The starting design is a 63-residue minibinder that lays two helices and their connecting loop against bacterial small ribosomal subunit protein bS16. All structures and binding effects described here are computed predictions, and none is a measurement.

Target sequence: MAVKLRLRRLGRKKRPFYRIIATDSRAPRDGRFIEEIGHYNPLTHPETVSVQEDRALYWLGVGATPSKTVRNILSRQGIILKFDLKKQGVAEEKITEELRKWEVLQIERAKRLEAKKESERERRKKAKQESAKAETAGEVEKTAAAQPETAVKSETPAEKPEAPAAETSDENK

Starting binder sequence: DSEFEYEFYRFMEKLGFIYEGLLEEGDYSREEVIRFMLEDFLALYPEYDREYVLEKIKKVLRR

Here is the predicted structure of the unmutated complex.
């Protein structure tokens, strides 16, 4: 029978926690597993991800099927990229270089996202303070409109028609 | 409540792929995944009312 890589949730706790396990596809969901290859705690900042790369690569190499959730986690860790390069027969030196390039891009992307979150947080705090002084008015509709919570396409505040001093170039993003 | 909506939106942006994946995989029932979402959110933001958050989660998962 096939081996699957699955995400298993720990029971109810103050600190919810997910394990990444290799298990026989016939095994019960909560039954014994072959090996724990990592864990994922998305509730920390930054999120705590621990994946034994060598074990993940081993299971992928023998044909284990990662669940969609586990594959996403492995992809975010660069493990899927590494596996694909190894499978193509790419030289180890080039694999290392490609992973390094990929990692730099992830760091830059994370920095940009954090800067946007900090900026949005500051503006929401200001709007909240001004609303409290001026009695609950304001732009809270951006998040109170039910659909935006499901279709957040706007990244932003670049759409301030009021002050040209806010010339962000993120309209194109 | 605009602060709740923002925090819930960020929560789903960060963690939504886990819940969507678990629902598609079928290992956990819909009710179990709703419970995970509720527990995870309240672990991050314990100040919010459980029933209020639960209703939001059900609304987001409704078709």
């Amino acid at each position: 029978m096939a081996v699957k890589l699955r995400l298993r949730r720990l029971g109810r706790k103050k600190r919810p926690f997910y394990r990444i396990i290799a298990t026989d596809s016939r095994a019960p969901r909560d039954g014994r597993f072959i090996e724990e290859i990592g864990h994922y705690n998305p509730l920390t900042h930054p999120e705590t991800v621990s994946v034994q790369e060598d074990r993940a690569l081993y299971w992928l190499g023998v044909g284990a099927t990662p669940s969609k959730t586990v594959r996403n986690i492995l992809s975010r860790q660069g493990i899927i990229l590494k596996f694909d390069l190894k499978k193509q027969g790419v030289a180890e030196e080039k694999i290392t270089e490609e992973l390094r390039k990929w990692e730099v891009l992830q760091i830059e992307r994370a920095k940009r996202l954090e800067a946007k979150k900090e900026s949005e947080r500051e503006r929401r705090k200001k709007a909240k303070q001004e609303s409290a002084k001026a009695e609950t008015a304001g732009e809270v509709e951006k998040t109170a409109a039910a659909q935006p919570e499901t279709a957040v396409k706007s990244e932003t505040p670049a759409e301030k028609p009021e002050a040209p001093a806010a010339e962000t170039s993120d309209e194109n993003k | 409540d605009s602060e709740f909506e923002y925090e819930f939106y960020r929560f789903m942006e960060k963690l939504g792929f886990i819940y969507e994946g678990l629902l598609e995989e079928g290992d956990y029932s819909r009710e179990e995944v709703i419970r995970f979402m509720l527990e995870d959110f309240l672990a991050l933001y314990p100040e919010y009312d459980r029933e209020y958050v639960l209703e939001k989660i059900k609304k987001v998962l409704r078709r």

On the binder's first helix, Phe17 rests against target Asn72, Ile73 and Arg76, Ile18 meets target Tyr18, Tyr40, Pro42 and Thr69, and Glu25 hydrogen-bonds to the target's Ser67–Thr69 segment. Acidic residues in the loop and second helix pair with target Arg6, Arg9 and Arg29. Each step alters the best binder so far, called the incumbent, and its changes are carried forward only if they improve on it.

Step 1 combines Tyr19Phe and Glu25Gln in the first helix. Tyr19 only grazes target Tyr18, whereas Glu25 hydrogen-bonds to target Ser67 and Thr69 and to the backbone of Lys68 and Thr69. Predicted affinity is essentially unchanged, and the incumbent stays. Phe19 still grazes the same residue, while Gln25 bonds to target Ser67 and the Leu7 backbone and lies against Arg6. A neutral amide may thus make up for the lost bonds by finding other partners.

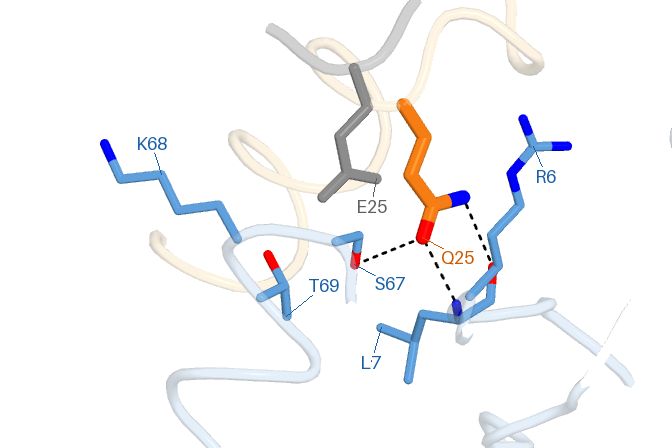
Binder change Glu25Gln, with the old side chain in gray, the new one in orange, and target Arg6, Leu7 and Ser67–Thr69 in blue. Here and below, any dashes link polar atoms that lie close in one sampled model; the text goes by what most predictions agree on, which may be fewer bonds.

Step 2, Tyr6Phe, removes the hydroxyl from a first-helix ring that leans on target Arg124. The variant is predicted to bind about as well as the incumbent and is not kept. The binder shifts on the target and Phe6 has no lasting contact, which suggests that this interaction contributes little.

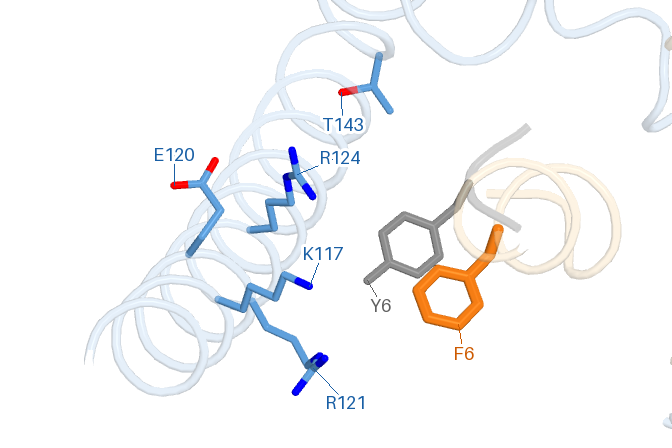
Tyr6Phe, shown with target Lys117, Glu120, Arg121 and Arg124.

Step 3 pairs Leu15Tyr, at a first-helix residue touching target Pro42, with Glu25Lys, at the glutamate bonded to target Ser67–Thr69. Predicted affinity decreases, and both changes are dropped. Tyr15 reaches target Pro42 and Leu43, but Lys25 loses the hydrogen bonds and sits near target Lys4. Among other rearrangements, binder Phe17 leaves target Ile73. Replacing a hydrogen-bond acceptor with a positive charge beside another lysine is a plausible cause, although the tyrosine may share the blame.

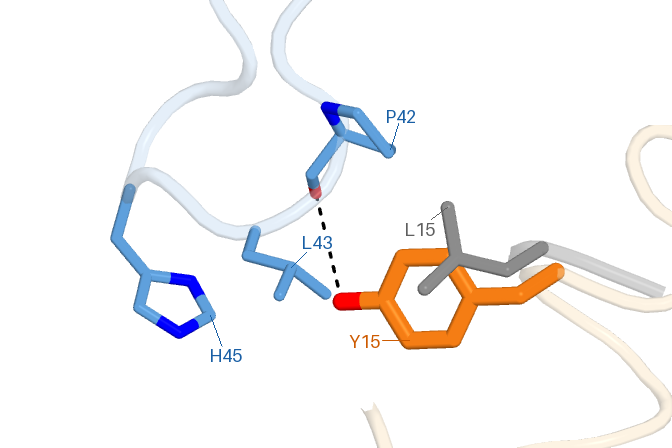
Leu15Tyr, shown with target Pro42, Leu43 and His45.

In step 4, Glu5Ala shortens a first-helix residue that has no persistent contact with the target. By the model, binding is neither more nor less likely, so the incumbent stands. Ala5 is equally unengaged, as befits a position outside the interface.

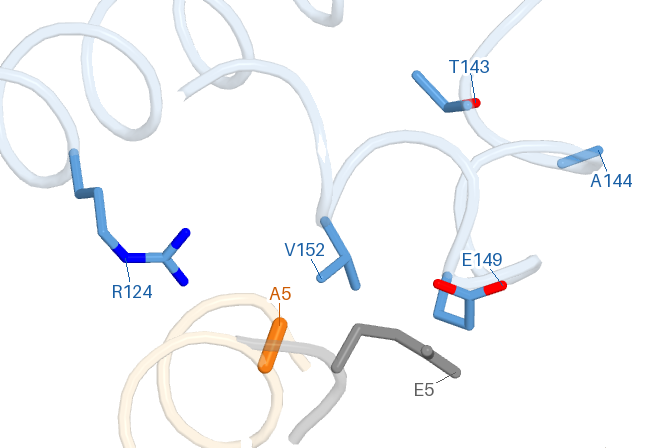
Glu5Ala, with target Arg124, Thr143, Ala144, Glu149 and Val152.

Step 5 introduces Tyr19Val and Glu32Asp. Tyr19 brushes target Tyr18, and Glu32, on the second helix, forms a salt bridge with target Arg29. The pair is expected to reduce affinity and is discarded. Asp32 keeps the bridge, Val19 makes no stable contact, and binder Arg10 no longer rests on target Lys117. These small differences do not clearly explain the result. Valine and aspartate both favor helices less than the residues they replace, which may matter.

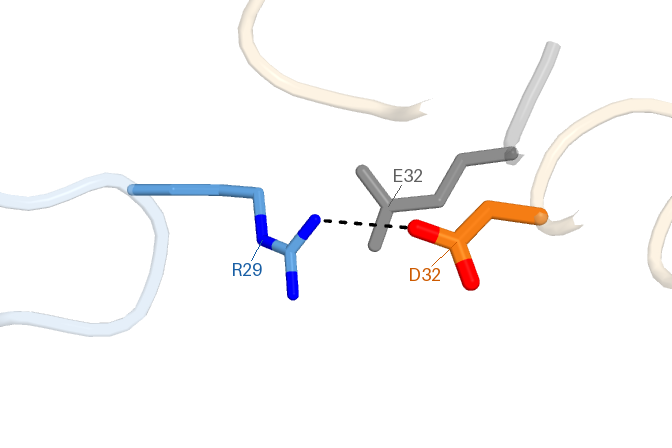
Glu32Asp, shown with target Arg29.

Step 6 makes Gly21Gln and Glu25Ser, a helical turn apart. Gly21 lies just within reach of target Thr69, beside the hydrogen bonds from Glu25 to target Ser67–Thr69. This variant is predicted to bind far worse and is rejected. Gln21 lies against target Ser67, Ser25 has no steady partner, and the binder moves, taking Phe17 off target Asn72 and Ile73. Serine is probably too short to bond as glutamate or glutamine does, and added bulk at position 21 may displace the helix, but the two effects cannot be separated.

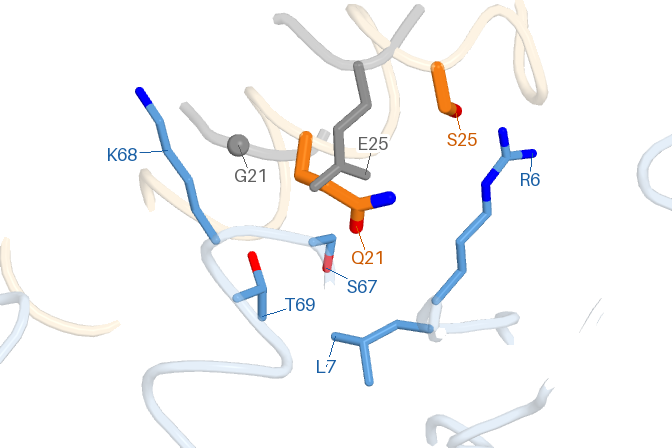
Gly21Gln and Glu25Ser, with target Arg6, Leu7 and Ser67–Thr69.

Step 7, Glu39Gln, neutralizes a second-helix residue that is salt-bridged to target Arg9. Predicted affinity holds level, and the glutamate is retained. Gln39 hydrogen-bonds to the same arginine, apparently an adequate substitute for the charge pair.

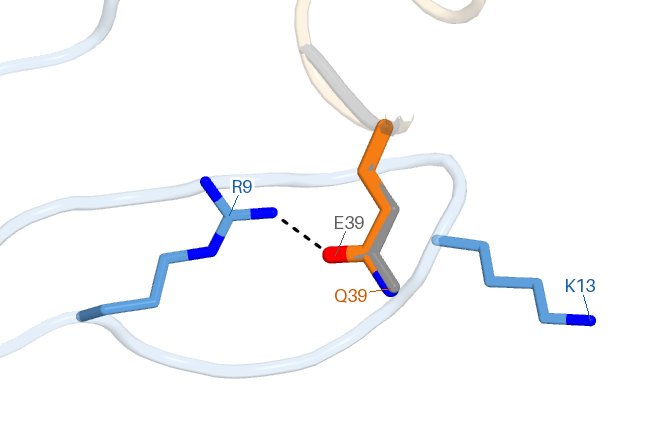
Glu39Gln, with the old binder overlaid on the new pose beside target Arg9 and Lys13.

Step 8 combines Arg10Asn and Phe17Trp on the first helix. Arg10 lies against the similarly charged target Lys117, and Phe17 contacts target Asn72, Ile73 and Arg76. Predicted affinity increases, and the variant becomes the incumbent. Trp17 keeps the phenylalanine's partners and adds target Tyr40 and Thr69. Asn10 makes no lasting contact, and binder Asp40 loses a hydrogen bond to target Tyr18. The larger indole probably covers its patch more fully, and removing the arginine may ease repulsion, but neither change can be credited alone.

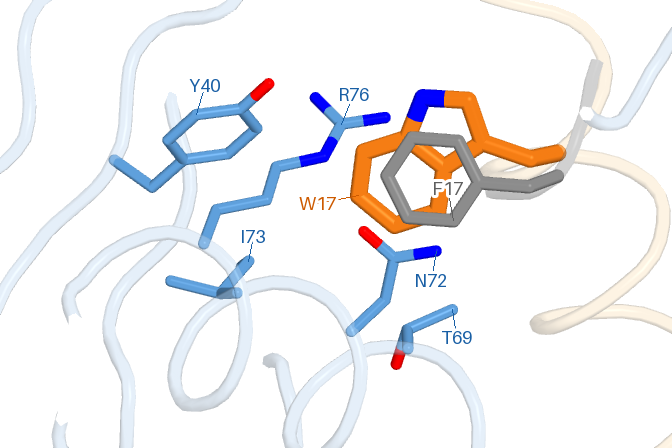
Phe17Trp, with target Tyr40, Thr69, Asn72, Ile73 and Arg76.

Step 9 repeats Tyr6Phe on the new incumbent, where Tyr6 still rests on target Arg124. No appreciable effect on affinity is expected, and the tyrosine stays. This time Phe6 lies against target Glu120, Arg121 and Arg124. Since the outcome is similar whether the ring loses contacts or gains them, the site appears peripheral.

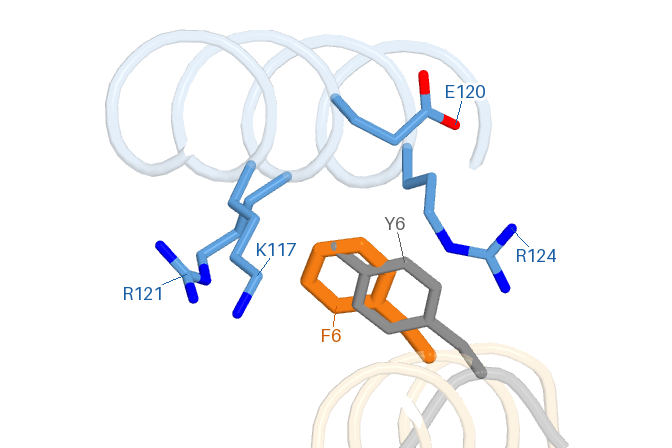
Tyr6Phe, with target Lys117, Glu120, Arg121 and Arg124.

Step 10, Trp17Leu, replaces the indole that spans target Tyr40, Thr69, Asn72, Ile73 and Arg76. Predicted affinity decreases sharply, so the tryptophan remains. Leu17 only skims target Thr69, Asn72 and Arg76. Binder Ile18 trades target Tyr18 for Thr69, and binder Asp40 regains its bond to target Tyr18. This single change shows that position 17 matters in the model, probably because the patch needs a broad aromatic face that leucine cannot supply.

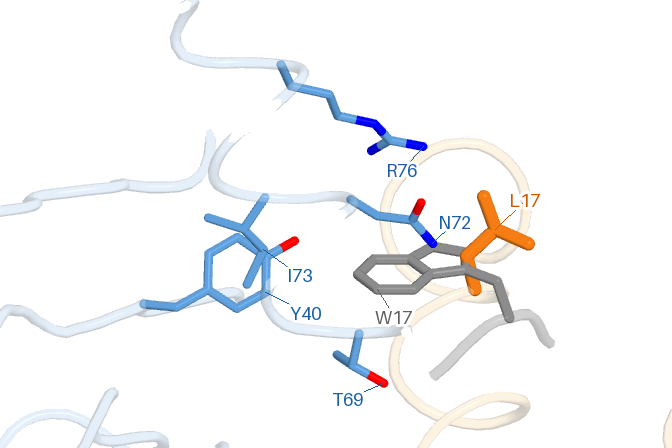
Trp17Leu, with target Tyr40, Thr69, Asn72, Ile73 and Arg76.

Step 11 makes Ile18Leu at the neighboring position, which in the incumbent touches target Tyr18, Tyr40 and Pro42. The change is expected to enhance affinity and is carried forward. Leu18 holds those contacts and also reaches target Thr69. The two residues are isomers, so shape is the likely reason: branching farther from the backbone may fit this largely nonpolar surface better, and it also suits a helix.

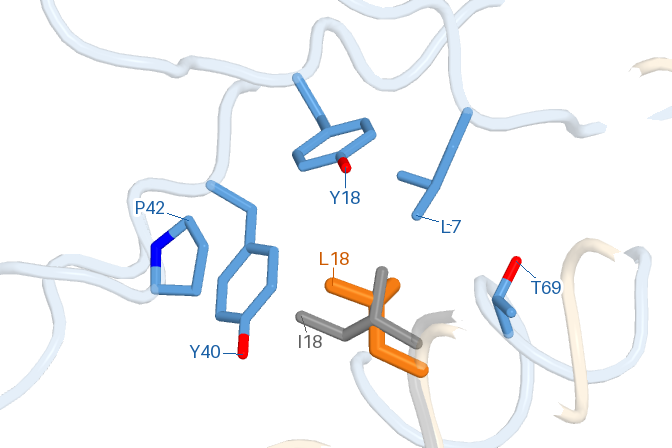
Ile18Leu, with target Leu7, Tyr18, Tyr40, Pro42 and Thr69.

Step 12 brings together Asp27Phe and Arg35Gln. In the loop, Asp27 contacts target Arg6 and Arg29, forming a salt bridge with the former and bonding to the latter through its own backbone. Binder Arg35, on the second helix, sits near target Arg12. The variant is predicted to bind much like the incumbent and is set aside. Phe27 keeps everything except the salt bridge, and Gln35 has no stable contact. Ring packing or reduced repulsion may offset the lost bridge.

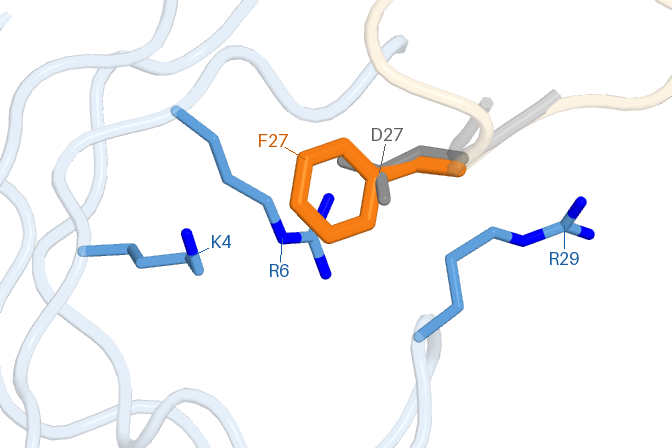
Asp27Phe, shown with target Lys4, Arg6 and Arg29.

Step 13 enlarges two second-helix residues through Ala43His and Leu44Phe. Ala43 scarcely reaches target Leu43, while Leu44 rests against it. Predicted affinity stays about the same, and neither change is adopted. Both new rings contact target Leu43, and Phe44 also meets target His45. The added contact may be too exposed to contribute much.

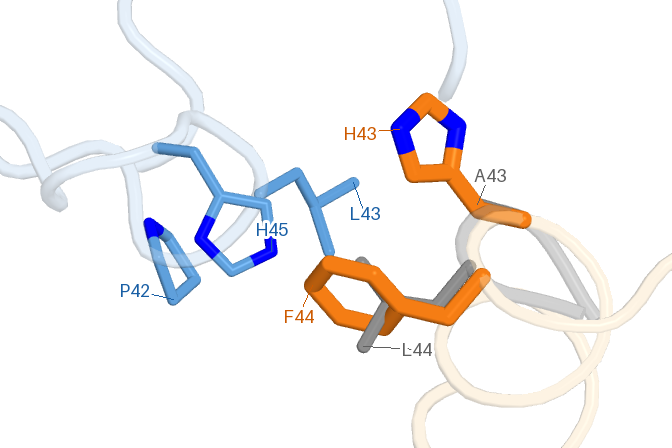
Ala43His and Leu44Phe, with target Pro42, Leu43 and His45.

Step 14 applies Ala43His alone, again replacing the alanine that brushes target Leu43. By the model, this variant is about as likely to bind as the incumbent, which stays. His43 settles against that leucine, so extra contact here seems to bring little even with binder Leu44 intact.

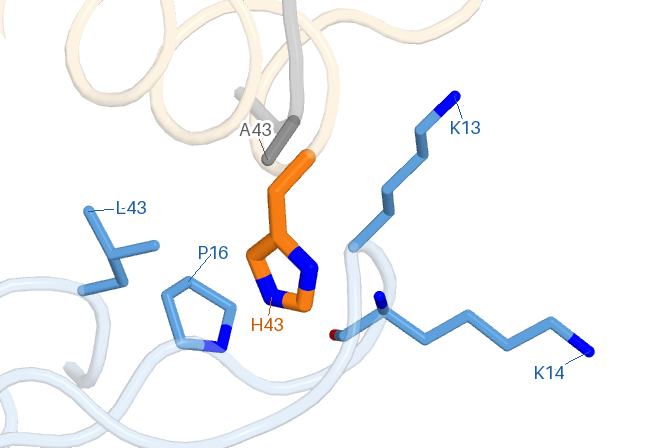
Ala43His, with target Lys13, Lys14, Pro16 and Leu43.

In step 15, Arg35Glu reverses the charge of the binder residue near target Arg12. The change is expected to leave affinity about where it was and is not retained. Glu35 finds no regular partner. Like the earlier glutamine, it suggests that repulsion at this position costs little.

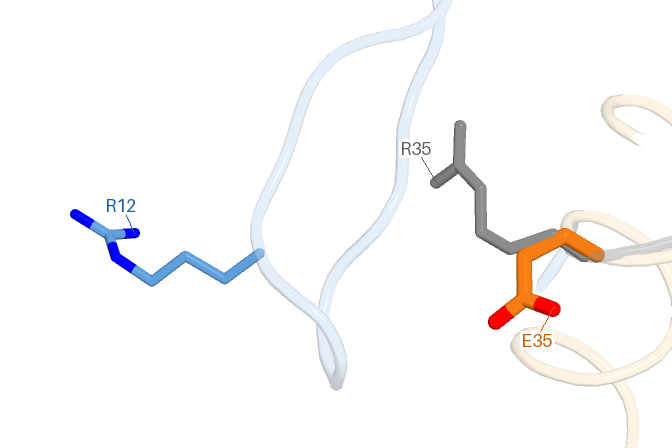
Arg35Glu, shown with target Arg12.

Step 16 combines Asp40Ala and Leu44Phe on the second helix. Asp40 forms a salt bridge with target Arg9 and touches target Pro16 and Leu43, the latter shared with binder Leu44. Predicted affinity hardly differs, and the incumbent is kept. Ala40 only grazes target Leu43, while Phe44 lies against it. The binder shifts, its Tyr28 gaining packing against target Arg9 and its Lys14 losing a bond to the backbone of target Pro42. The salt bridge seems dispensable, perhaps because other binder residues also engage that arginine.

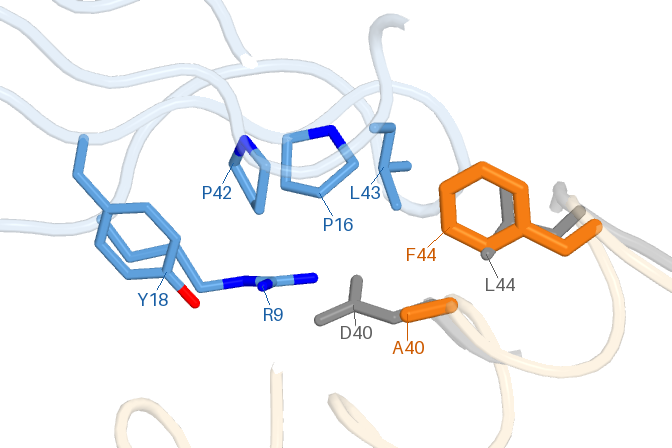
Asp40Ala and Leu44Phe, with target Arg9, Pro16, Tyr18, Pro42 and Leu43.

Step 17 makes Asp40Glu and Leu44Lys, replacing the aspartate that meets target Arg9, Pro16 and Leu43 and the leucine that rests on target Leu43. The variant is predicted to bind no better or worse and is not adopted. Glu40 preserves the aspartate's contacts and adds a hydrogen bond to target Tyr18, whereas Lys44 disengages. Among other adjustments, binder Arg35 approaches target Arg9. Small gains and losses may cancel.

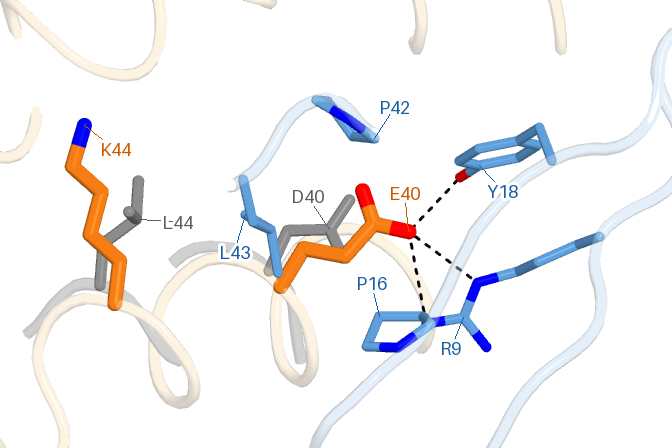
Asp40Glu and Leu44Lys, with target Arg9, Pro16, Tyr18, Pro42 and Leu43.

The best design overall is the incumbent from step 11, carrying Arg10Asn, Phe17Trp and Ile18Leu. It is predicted to bind far better than the starting design, and its interface is modelled with confidence.

Final binder sequence: DSEFEYEFYNFMEKLGWLYEGLLEEGDYSREEVIRFMLEDFLALYPEYDREYVLEKIKKVLRR

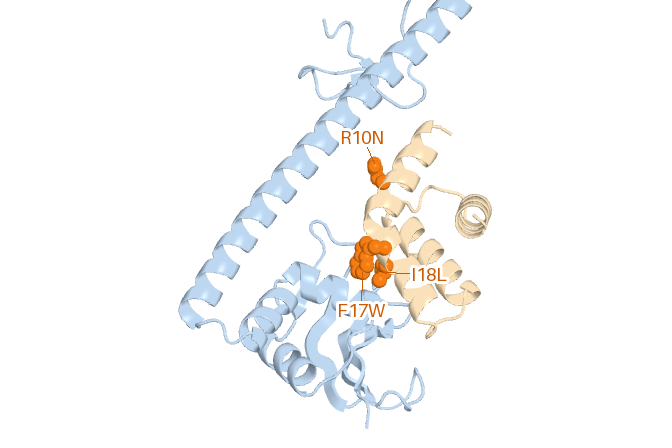
The final complex, with the target in pale blue, the binder in pale orange, and the side chains introduced by Arg10Asn, Phe17Trp and Ile18Leu as orange spheres.

The predictions favor a binder whose first helix fits closely against the target surface around Tyr40 and Thr69. Binder position 17 calls for a large aromatic side chain, with tryptophan faring best in the company of a neutral Asn10, and position 18 prefers leucine to isoleucine. Position 25 appears to need a long hydrogen-bond acceptor, glutamate or glutamine, that can reach target Ser67. Acidic residues in the loop and second helix complement the target's arginines, although the salt bridge from binder position 27, 39 or 40 can each be lost in the variants tried. Binder positions 5, 6, 35, 43 and 44 tolerate the tested changes without predicted gain.

The clearest thing to avoid is a smaller aliphatic residue such as leucine at position 17. The predictions also strongly disfavor Gly21Gln with Glu25Ser and, less severely, Leu15Tyr with Glu25Lys and Tyr19Val with Glu32Asp, though each of these is known only as a pair.